The starting design is a 64-residue minibinder that lays its first helix and a small sheet against a type II toxin-antitoxin system RelE/ParE family toxin from Methanoregulaceae.

Target sequence: MPWTLIYSPRAFHQIRDLPEATRKRVLEKLEGLADKPLLHLRKLKDSPLYSFRTGDYRVLCALSTKKLIICVVKIGHRKNVYKDI

Starting binder sequence: MNELKEMEKFIKEQGVIPEKEATSKEIEEYKKQGYKVEDFGDVVFIFKDKNAKFPYQARRKKEQ

The predicted pose of the binder on its target:
């Protein structure tokens, strides 16, 4: 059963700010993640969030296993994405 | 993390938004019904929450 991807205002603005080619690849990878997210996500230390890696970018998300929802909360370059979490 | 708490509340209250795909015609119908849509071509973001804050991702599919 595929999960639903829903985006926070911050994450959506970060999507809009990505270069077009990068945005296309990130969104395609996120679409694929929705089928079996736990196979592709890494739990972060000291945080309730999970991380998904695609190239030099990272996607931080929370999961609702009851509702099968992936809540995308932050997207950014690996050098910066973990700041302020 | 107020944003996470807000998202969880919306998810609990709004139910599942099921459409992972939409044709161009369906997307225009959503706009006519008052839903906010951000269009990136192959992918669109559709805001079905009452505050238009938490879009879901849908793939644009070809018309029949």
């Amino acid at each position: 059963m595929p999960w639903t991807l829903i985006y926070s205002p911050r994450a959506f603005h970060q999507i809009r700010d990505l270069p077009e080619a990068t945005r296309k690849r990130v969104l395609e990878k996120l679409e694929g993640l929705a089928d079996k997210p736990l196979l592709h996500l890494r739990k972060l230390k000291d945080s309730p969030l999970y991380s998904f890696r695609t190239g030099d970018y990272r996607v931080l998300c929370a999961l609702s296993t009851k509702k099968l929802i992936i809540c995308v909360v932050k997207i950014g370059h690996r050098k910066n994405v973990y700041k302020d979490i | 993390m107020n944003e996470l708490k807000e998202m969880e509340k919306f998810i609990k209250e709004q139910g599942v938004i099921p459409e992972k795909e939409a044709t161009s015609k369906e997307i225009e119908e959503y706009k006519k019904q008052g839903y906010k849509v951000e269009d990136f071509g192959d992918v669109v973001f559709i805001f079905k929450d009452k505050n238009a804050k938490f879009p879901y991702q849908a793939r644009r599919k070809k018309e029949q």

Every structure here is computed rather than measured, and each change in binding reflects how a structure prediction model scores the variant's interface.

On the binder's helix, Met7 and Ile11 cover a largely nonpolar target surface formed by Ile6, Ile69, Cys71 and Val73, while Glu3 hydrogen-bonds near target Ser8. The binder's Phe40, Phe45 and Phe47 gather around target Phe12. Further along the binder, Pro55 and Gln57 follow the target strand carrying Leu5 and Tyr7, and Arg59 pairs with target Glu31. Each variant is built on the template, the best design so far, which is initially this one.

Mutating binder Glu38 to Gln gives a variant that scores below the template. Both side chains reach target Phe12 from the first strand, so the direct contact survives the loss of charge. Elsewhere, binder Phe40 leaves that ring and binder Glu3 loses its hydrogen bond to the backbone of target Arg10, so the cost may be indirect.

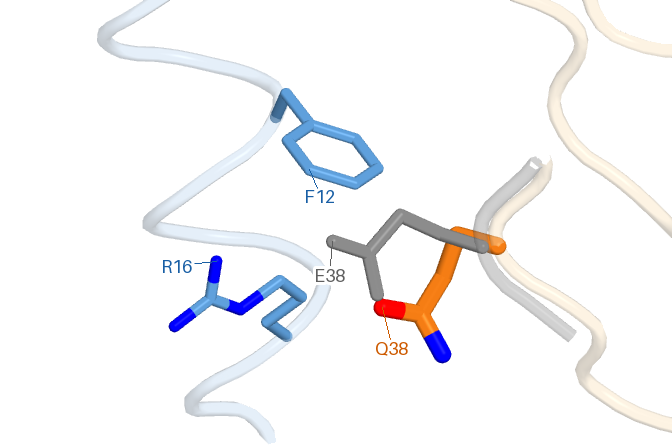
Binder Glu38 to Gln, with the old side chain in gray, the new one in orange, and target Phe12 and Arg16 in blue. These views use one predicted model apiece and draw its polar contacts as dashes; some don't hold up in repeat predictions, and the text doesn't count them.

With binder Arg59 changed to Ala, predicted affinity falls steeply. The arginine, on the third strand, forms a salt bridge with target Glu31. Alanine has neither the reach nor the charge for this, which may be why the model cannot place the variant reliably.

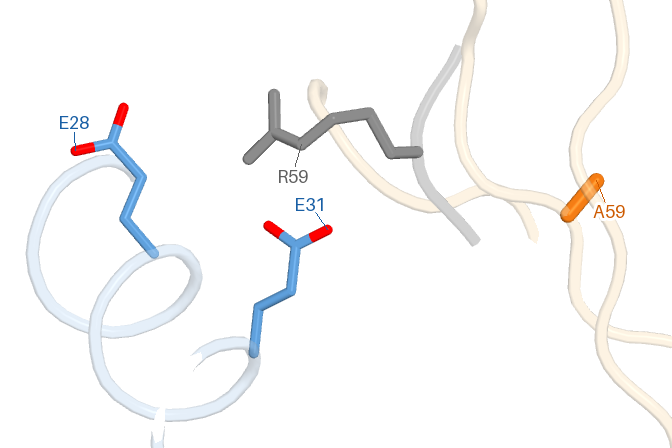
Binder Arg59 to Ala, overlaid on the template's pose beside target Glu28 and Glu31.

Changing Glu3 to Trp and Met7 to Asp in the binder's first helix is computed to be very unfavorable. In the template, Glu3 hydrogen-bonds to target Ser8, and Met7 nestles among target Ile6, Ser8, Cys71 and Val73. No dependable complex emerges for the variant. Burying a carboxylate in that patch is plausibly costly, but the bulky tryptophan could also contribute.

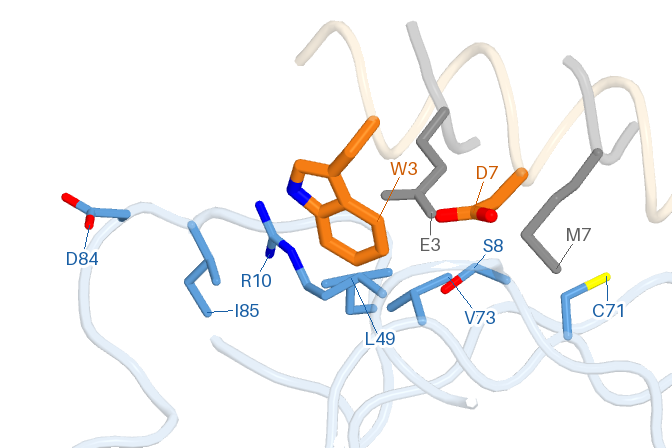
Binder Glu3 to Trp and Met7 to Asp, set on the template's pose near target Ser8, Arg10, Cys71 and Val73.

For binder Ile11 to Val together with Pro55 to Asp, the predicted effect is strongly negative. Helical Ile11 normally touches target Ile69 and Cys71, while the loop proline rests against target Tyr7 and Phe12 and shares a backbone hydrogen bond with the tyrosine. The variant's placement is uncertain. A charge beside those aromatic rings is a likely liability, though the two mutations are not separated here.

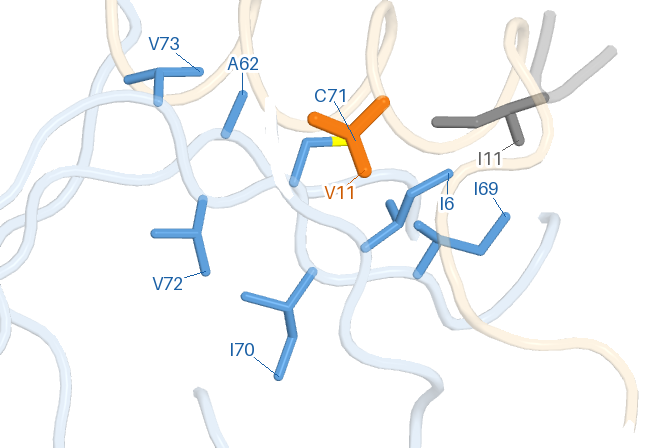
Binder Ile11 to Val, superimposed on the template's pose among target Ile6, Ile69 and Cys71.

A variant with binder Ile11 changed to Met scores far below the template. Methionine keeps target Ile69 and reaches Ser64, but gives up the contact with Cys71 and the backbone hydrogen bond to Lys67. Since both residues are hydrophobic, shape seems to matter: a long, flexible chain may fit less well than a compact, branched one.

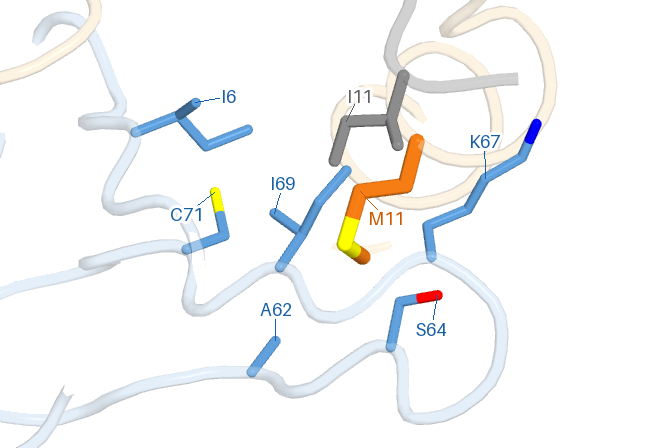
Binder Ile11 to Met, with target Ser64, Lys67, Ile69 and Cys71.

Mutating binder Arg59 to Gln is computed to be highly unfavorable. The salt bridge to target Glu31 disappears, and the binder adopts another orientation, in which the glutamine only grazes target Arg10. Taken with the alanine result, this suggests that the position needs arginine's charge or reach, and that polarity alone is not enough.

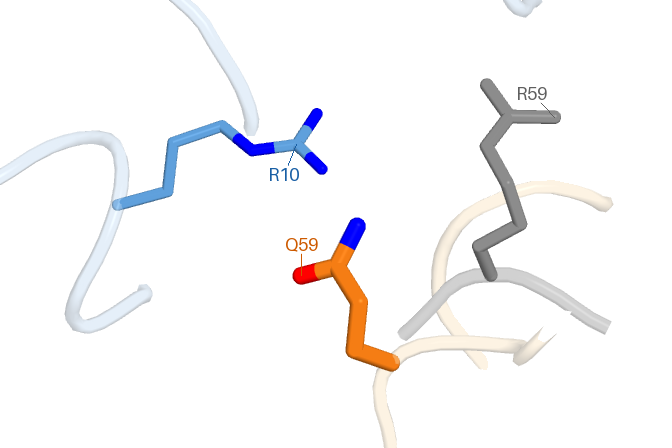
Binder Arg59 to Gln near target Arg10, with the template laid onto the variant's pose.

When binder Ile11 is changed to Tyr, predicted affinity falls sharply. The binder docks differently, with the tyrosine against target Pro9 instead of Ile69 and Cys71. The original site probably cannot accommodate a large ring with a polar tip.

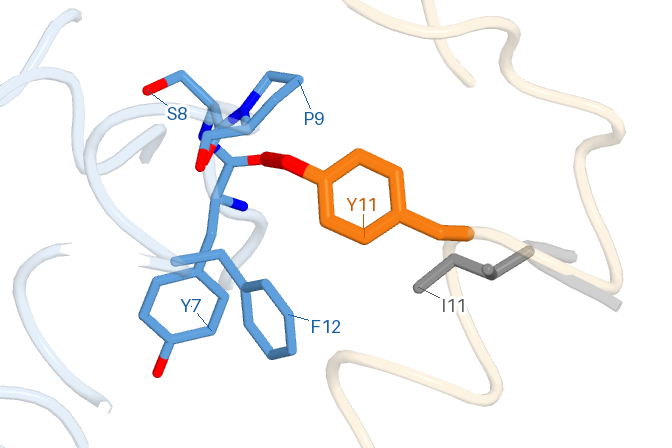
Binder Ile11 to Tyr near target Tyr7, Pro9 and Phe12, with the template laid onto the variant's pose.

The pair of binder mutations Met7 to Leu and Phe54 to Lys has a large negative predicted effect. Met7 from the helix and Phe54 from a loop both contact target Ile6 and Ser8 in the template, and the model finds no convincing arrangement without them. Leucine's branching could fit poorly, lysine could be a weak substitute for an aromatic surface, or both.

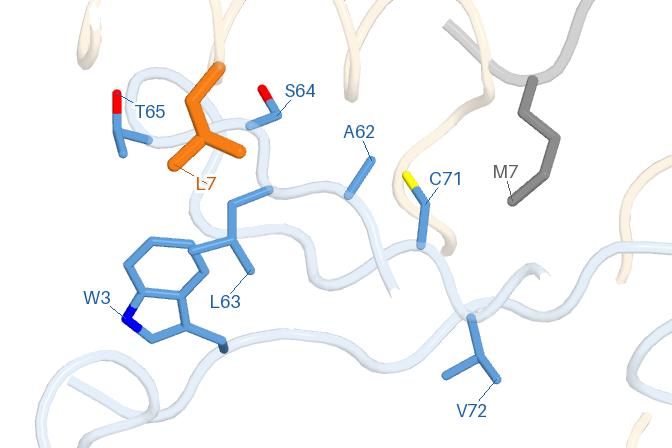
Binder Met7 to Leu, overlaid on the template's pose with target Ala62, Ser64 and Cys71.

Combining binder Ile11 to Val with Gln57 to Ser leaves predicted affinity about unchanged. Valine touches target Lys67 and Ile69. On the third strand, serine keeps glutamine's hydrogen bond to target Tyr7, loses the one to the Leu27 backbone, and adds bonds to Glu31 and, through its own backbone, Leu5. Meanwhile, binder Arg59 loses its salt bridge. Gains and losses may cancel, and the bridge appears dispensable in this setting. Neither mutation is carried forward.

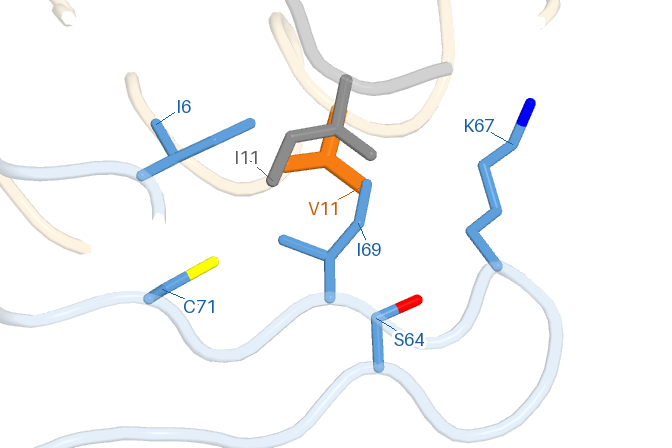
Binder Ile11 to Val, with target Ile6, Lys67, Ile69 and Cys71.

Binder Glu38 to Asp scores roughly level with the template. The shorter acid still touches target Phe12 and gains a salt bridge with Arg16, but the binder's helix loses contact with target Leu49 and Val73. An added salt bridge need not improve the interface as a whole, and the template keeps its glutamate.

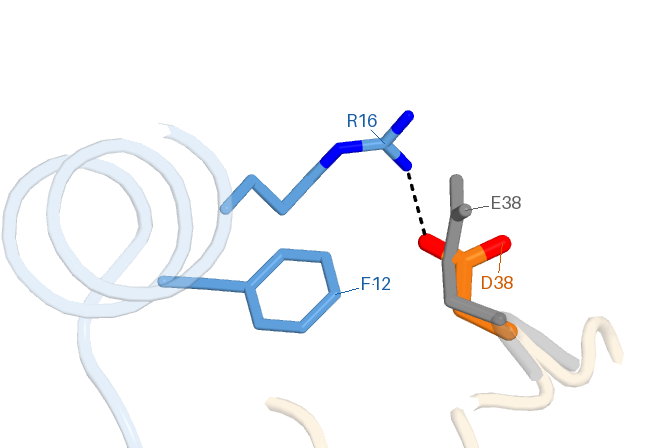
Binder Glu38 to Asp, beside target Phe12 and Arg16.

The predicted effect of binder Phe40 to Met is negative. This loop residue contacts target Phe12 and Arg23, and methionine keeps both while adding Ile15 and Arg16. The contacts alone do not explain the drop, though a rigid ring may suit this surface better than a flexible chain.

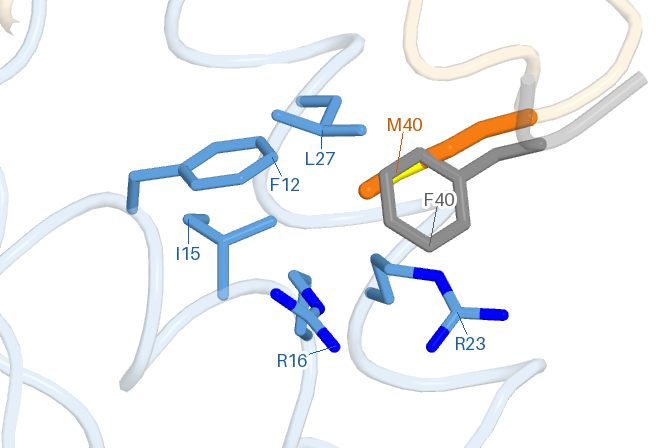
Binder Phe40 to Met, among target Phe12, Ile15, Arg16 and Arg23.

With binder Val16 changed to Glu and Glu38 to Gln, predicted affinity rises. Loop position 16 has no persistent target contact before or after, and position 38 stays against target Phe12. Binder Phe40 trades that ring for target Ile15, which binder Phe45 releases. Since Gln38 alone scores below the same template, Glu16 appears to make the difference in this pairing, although the contacts do not show how. Both mutations enter the template.

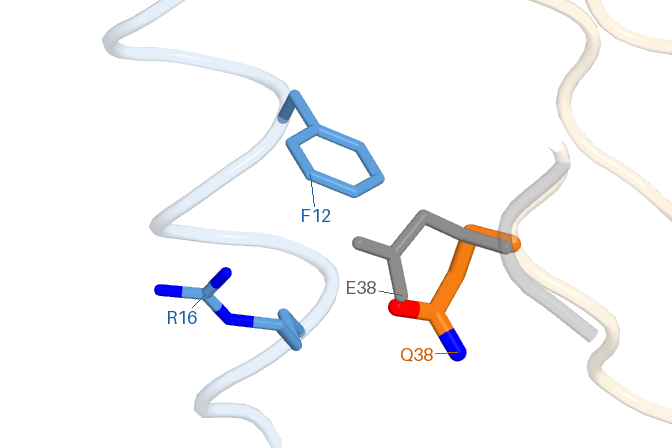
Binder Glu38 to Gln, beside target Phe12 and Arg16.

Binder Lys20 to Arg combined with Phe47 to Glu scores far below this template. Both sit in loops: Lys20 touches target Pro2 and hydrogen-bonds to Thr4, while Phe47 leans on target Phe12. The variant cannot be positioned with confidence. Replacing an aromatic partner with an acid is the more drastic chemical change, but arginine's share is unknown.

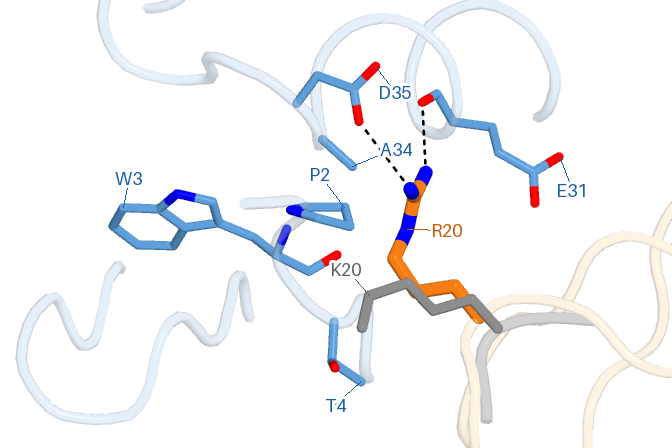
Binder Lys20 to Arg, with target Pro2, Trp3 and Thr4.

Mutating binder Phe40 to Ser and Lys53 to Glu is computed to be strongly unfavorable. In the template, Phe40 now lies against target Ile15, Arg16 and Arg23, whereas loop residue Lys53 only brushes the target from Tyr7 to Pro9. The model settles on no reliable complex. Serine would leave much of the ring's footprint uncovered, and the charge reversal may add to the cost.

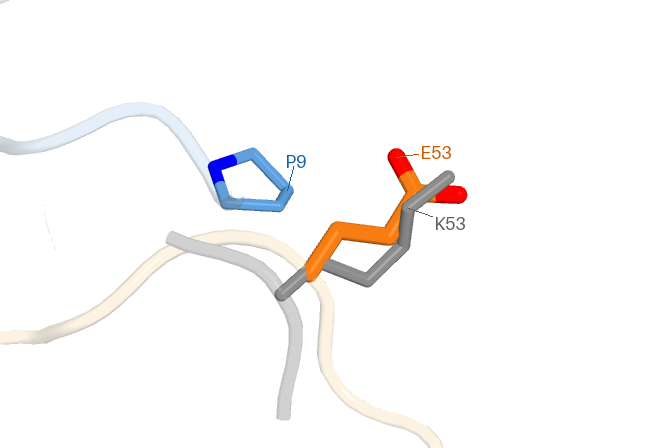
Binder Lys53 to Glu, placed on the template's pose near target Pro9.

Mutating binder Phe47 to Trp is computed to be favorable. Tryptophan keeps the contact with target Phe12, and its broader ring may cover that side chain more fully. Nearby, target Ile15 passes from binder Phe40 back to Phe45. Trp47 joins Glu16 and Gln38 in the template.

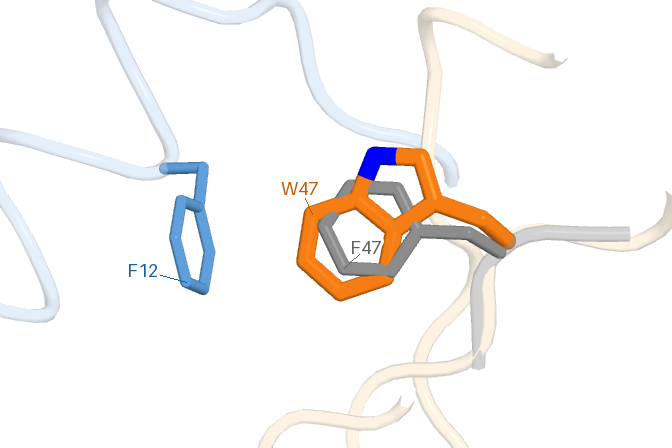
Binder Phe47 to Trp, beside target Phe12.

For binder Phe10 to Tyr with Gln57 to Phe, predicted affinity falls a long way. Helical Phe10 has only a glancing contact with target Ile6, but Gln57 hydrogen-bonds to target Tyr7 and the backbones of Leu5 and Leu27. The variant has no trustworthy docked structure. Phenylalanine adds bulk and cannot supply glutamine's side-chain hydrogen bonds, a plausible cause, although neither mutation is tested alone.

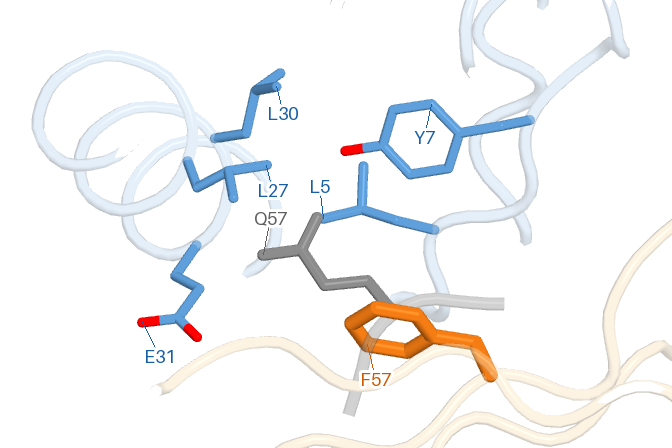
Binder Gln57 to Phe, overlaid on the template's pose among target Leu5, Tyr7, Leu27 and Glu31.

Binder Glu3 to Ala scores far below the template. The glutamate rests against target Ser8 and Pro9, while alanine makes no lasting contact. The binder shifts, its Leu4 leaving target Ala62 and its Met7 leaving target Ile6 and Ser8. Glu3 therefore seems to help seat the start of the helix.

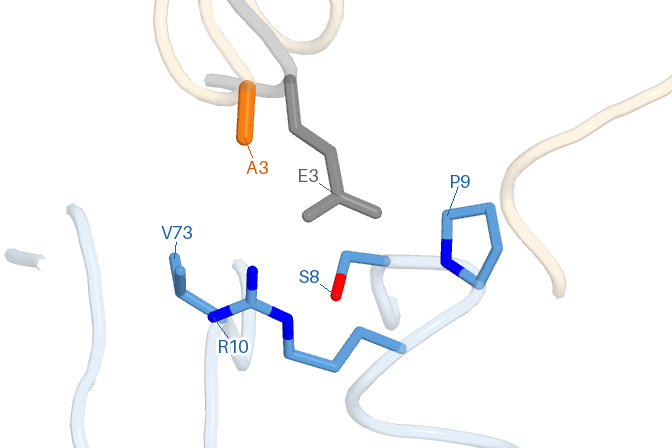
Binder Glu3 to Ala, with target Ser8, Pro9 and Arg10.

The best design overall carries Val16 to Glu, Glu38 to Gln and Phe47 to Trp. It scores above the starting design, and its interface is predicted with confidence.

Final binder sequence: MNELKEMEKFIKEQGEIPEKEATSKEIEEYKKQGYKVQDFGDVVFIWKDKNAKFPYQARRKKEQ

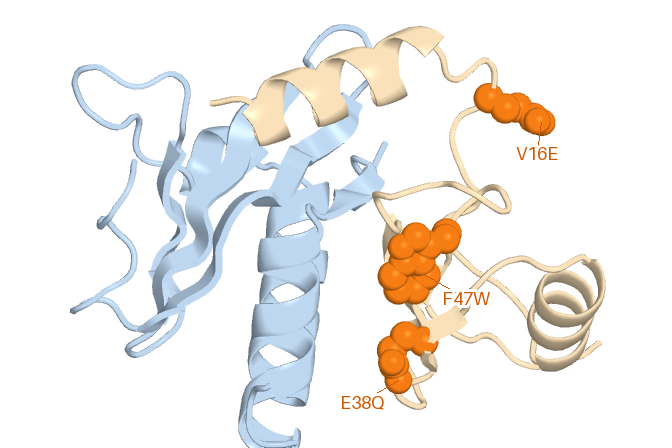
The final complex, with the target in pale blue, the binder in pale orange, and the side chains that differ from the start as orange spheres.

Against this target, the predictions favor an aromatic cluster around target Phe12, made of binder Phe40, Phe45 and, preferably, tryptophan at 47. They also favor a closely fitted helix over target Ile6, Ile69 and Cys71, with binder Met7 retained, Glu3 seating the helix, and a compact, branched residue at 11. Isoleucine suits that spot and valine is tolerated alongside Ser57, whereas methionine and tyrosine are best avoided.

On the binder's third strand, the modelled preference is for a hydrogen-bonding side chain at 57, facing target Tyr7, and for arginine at 59, near target Glu31. Binder Gln38 is favored only in company with Glu16, a reminder that a residue without steady contacts can matter. The predictions argue against trimming binder Glu3 or Arg59 and against swapping Phe40 for methionine. They also caution against charges at the binder's nonpolar contact positions 7, 47, 54 and 55, although that evidence comes entirely from paired mutations.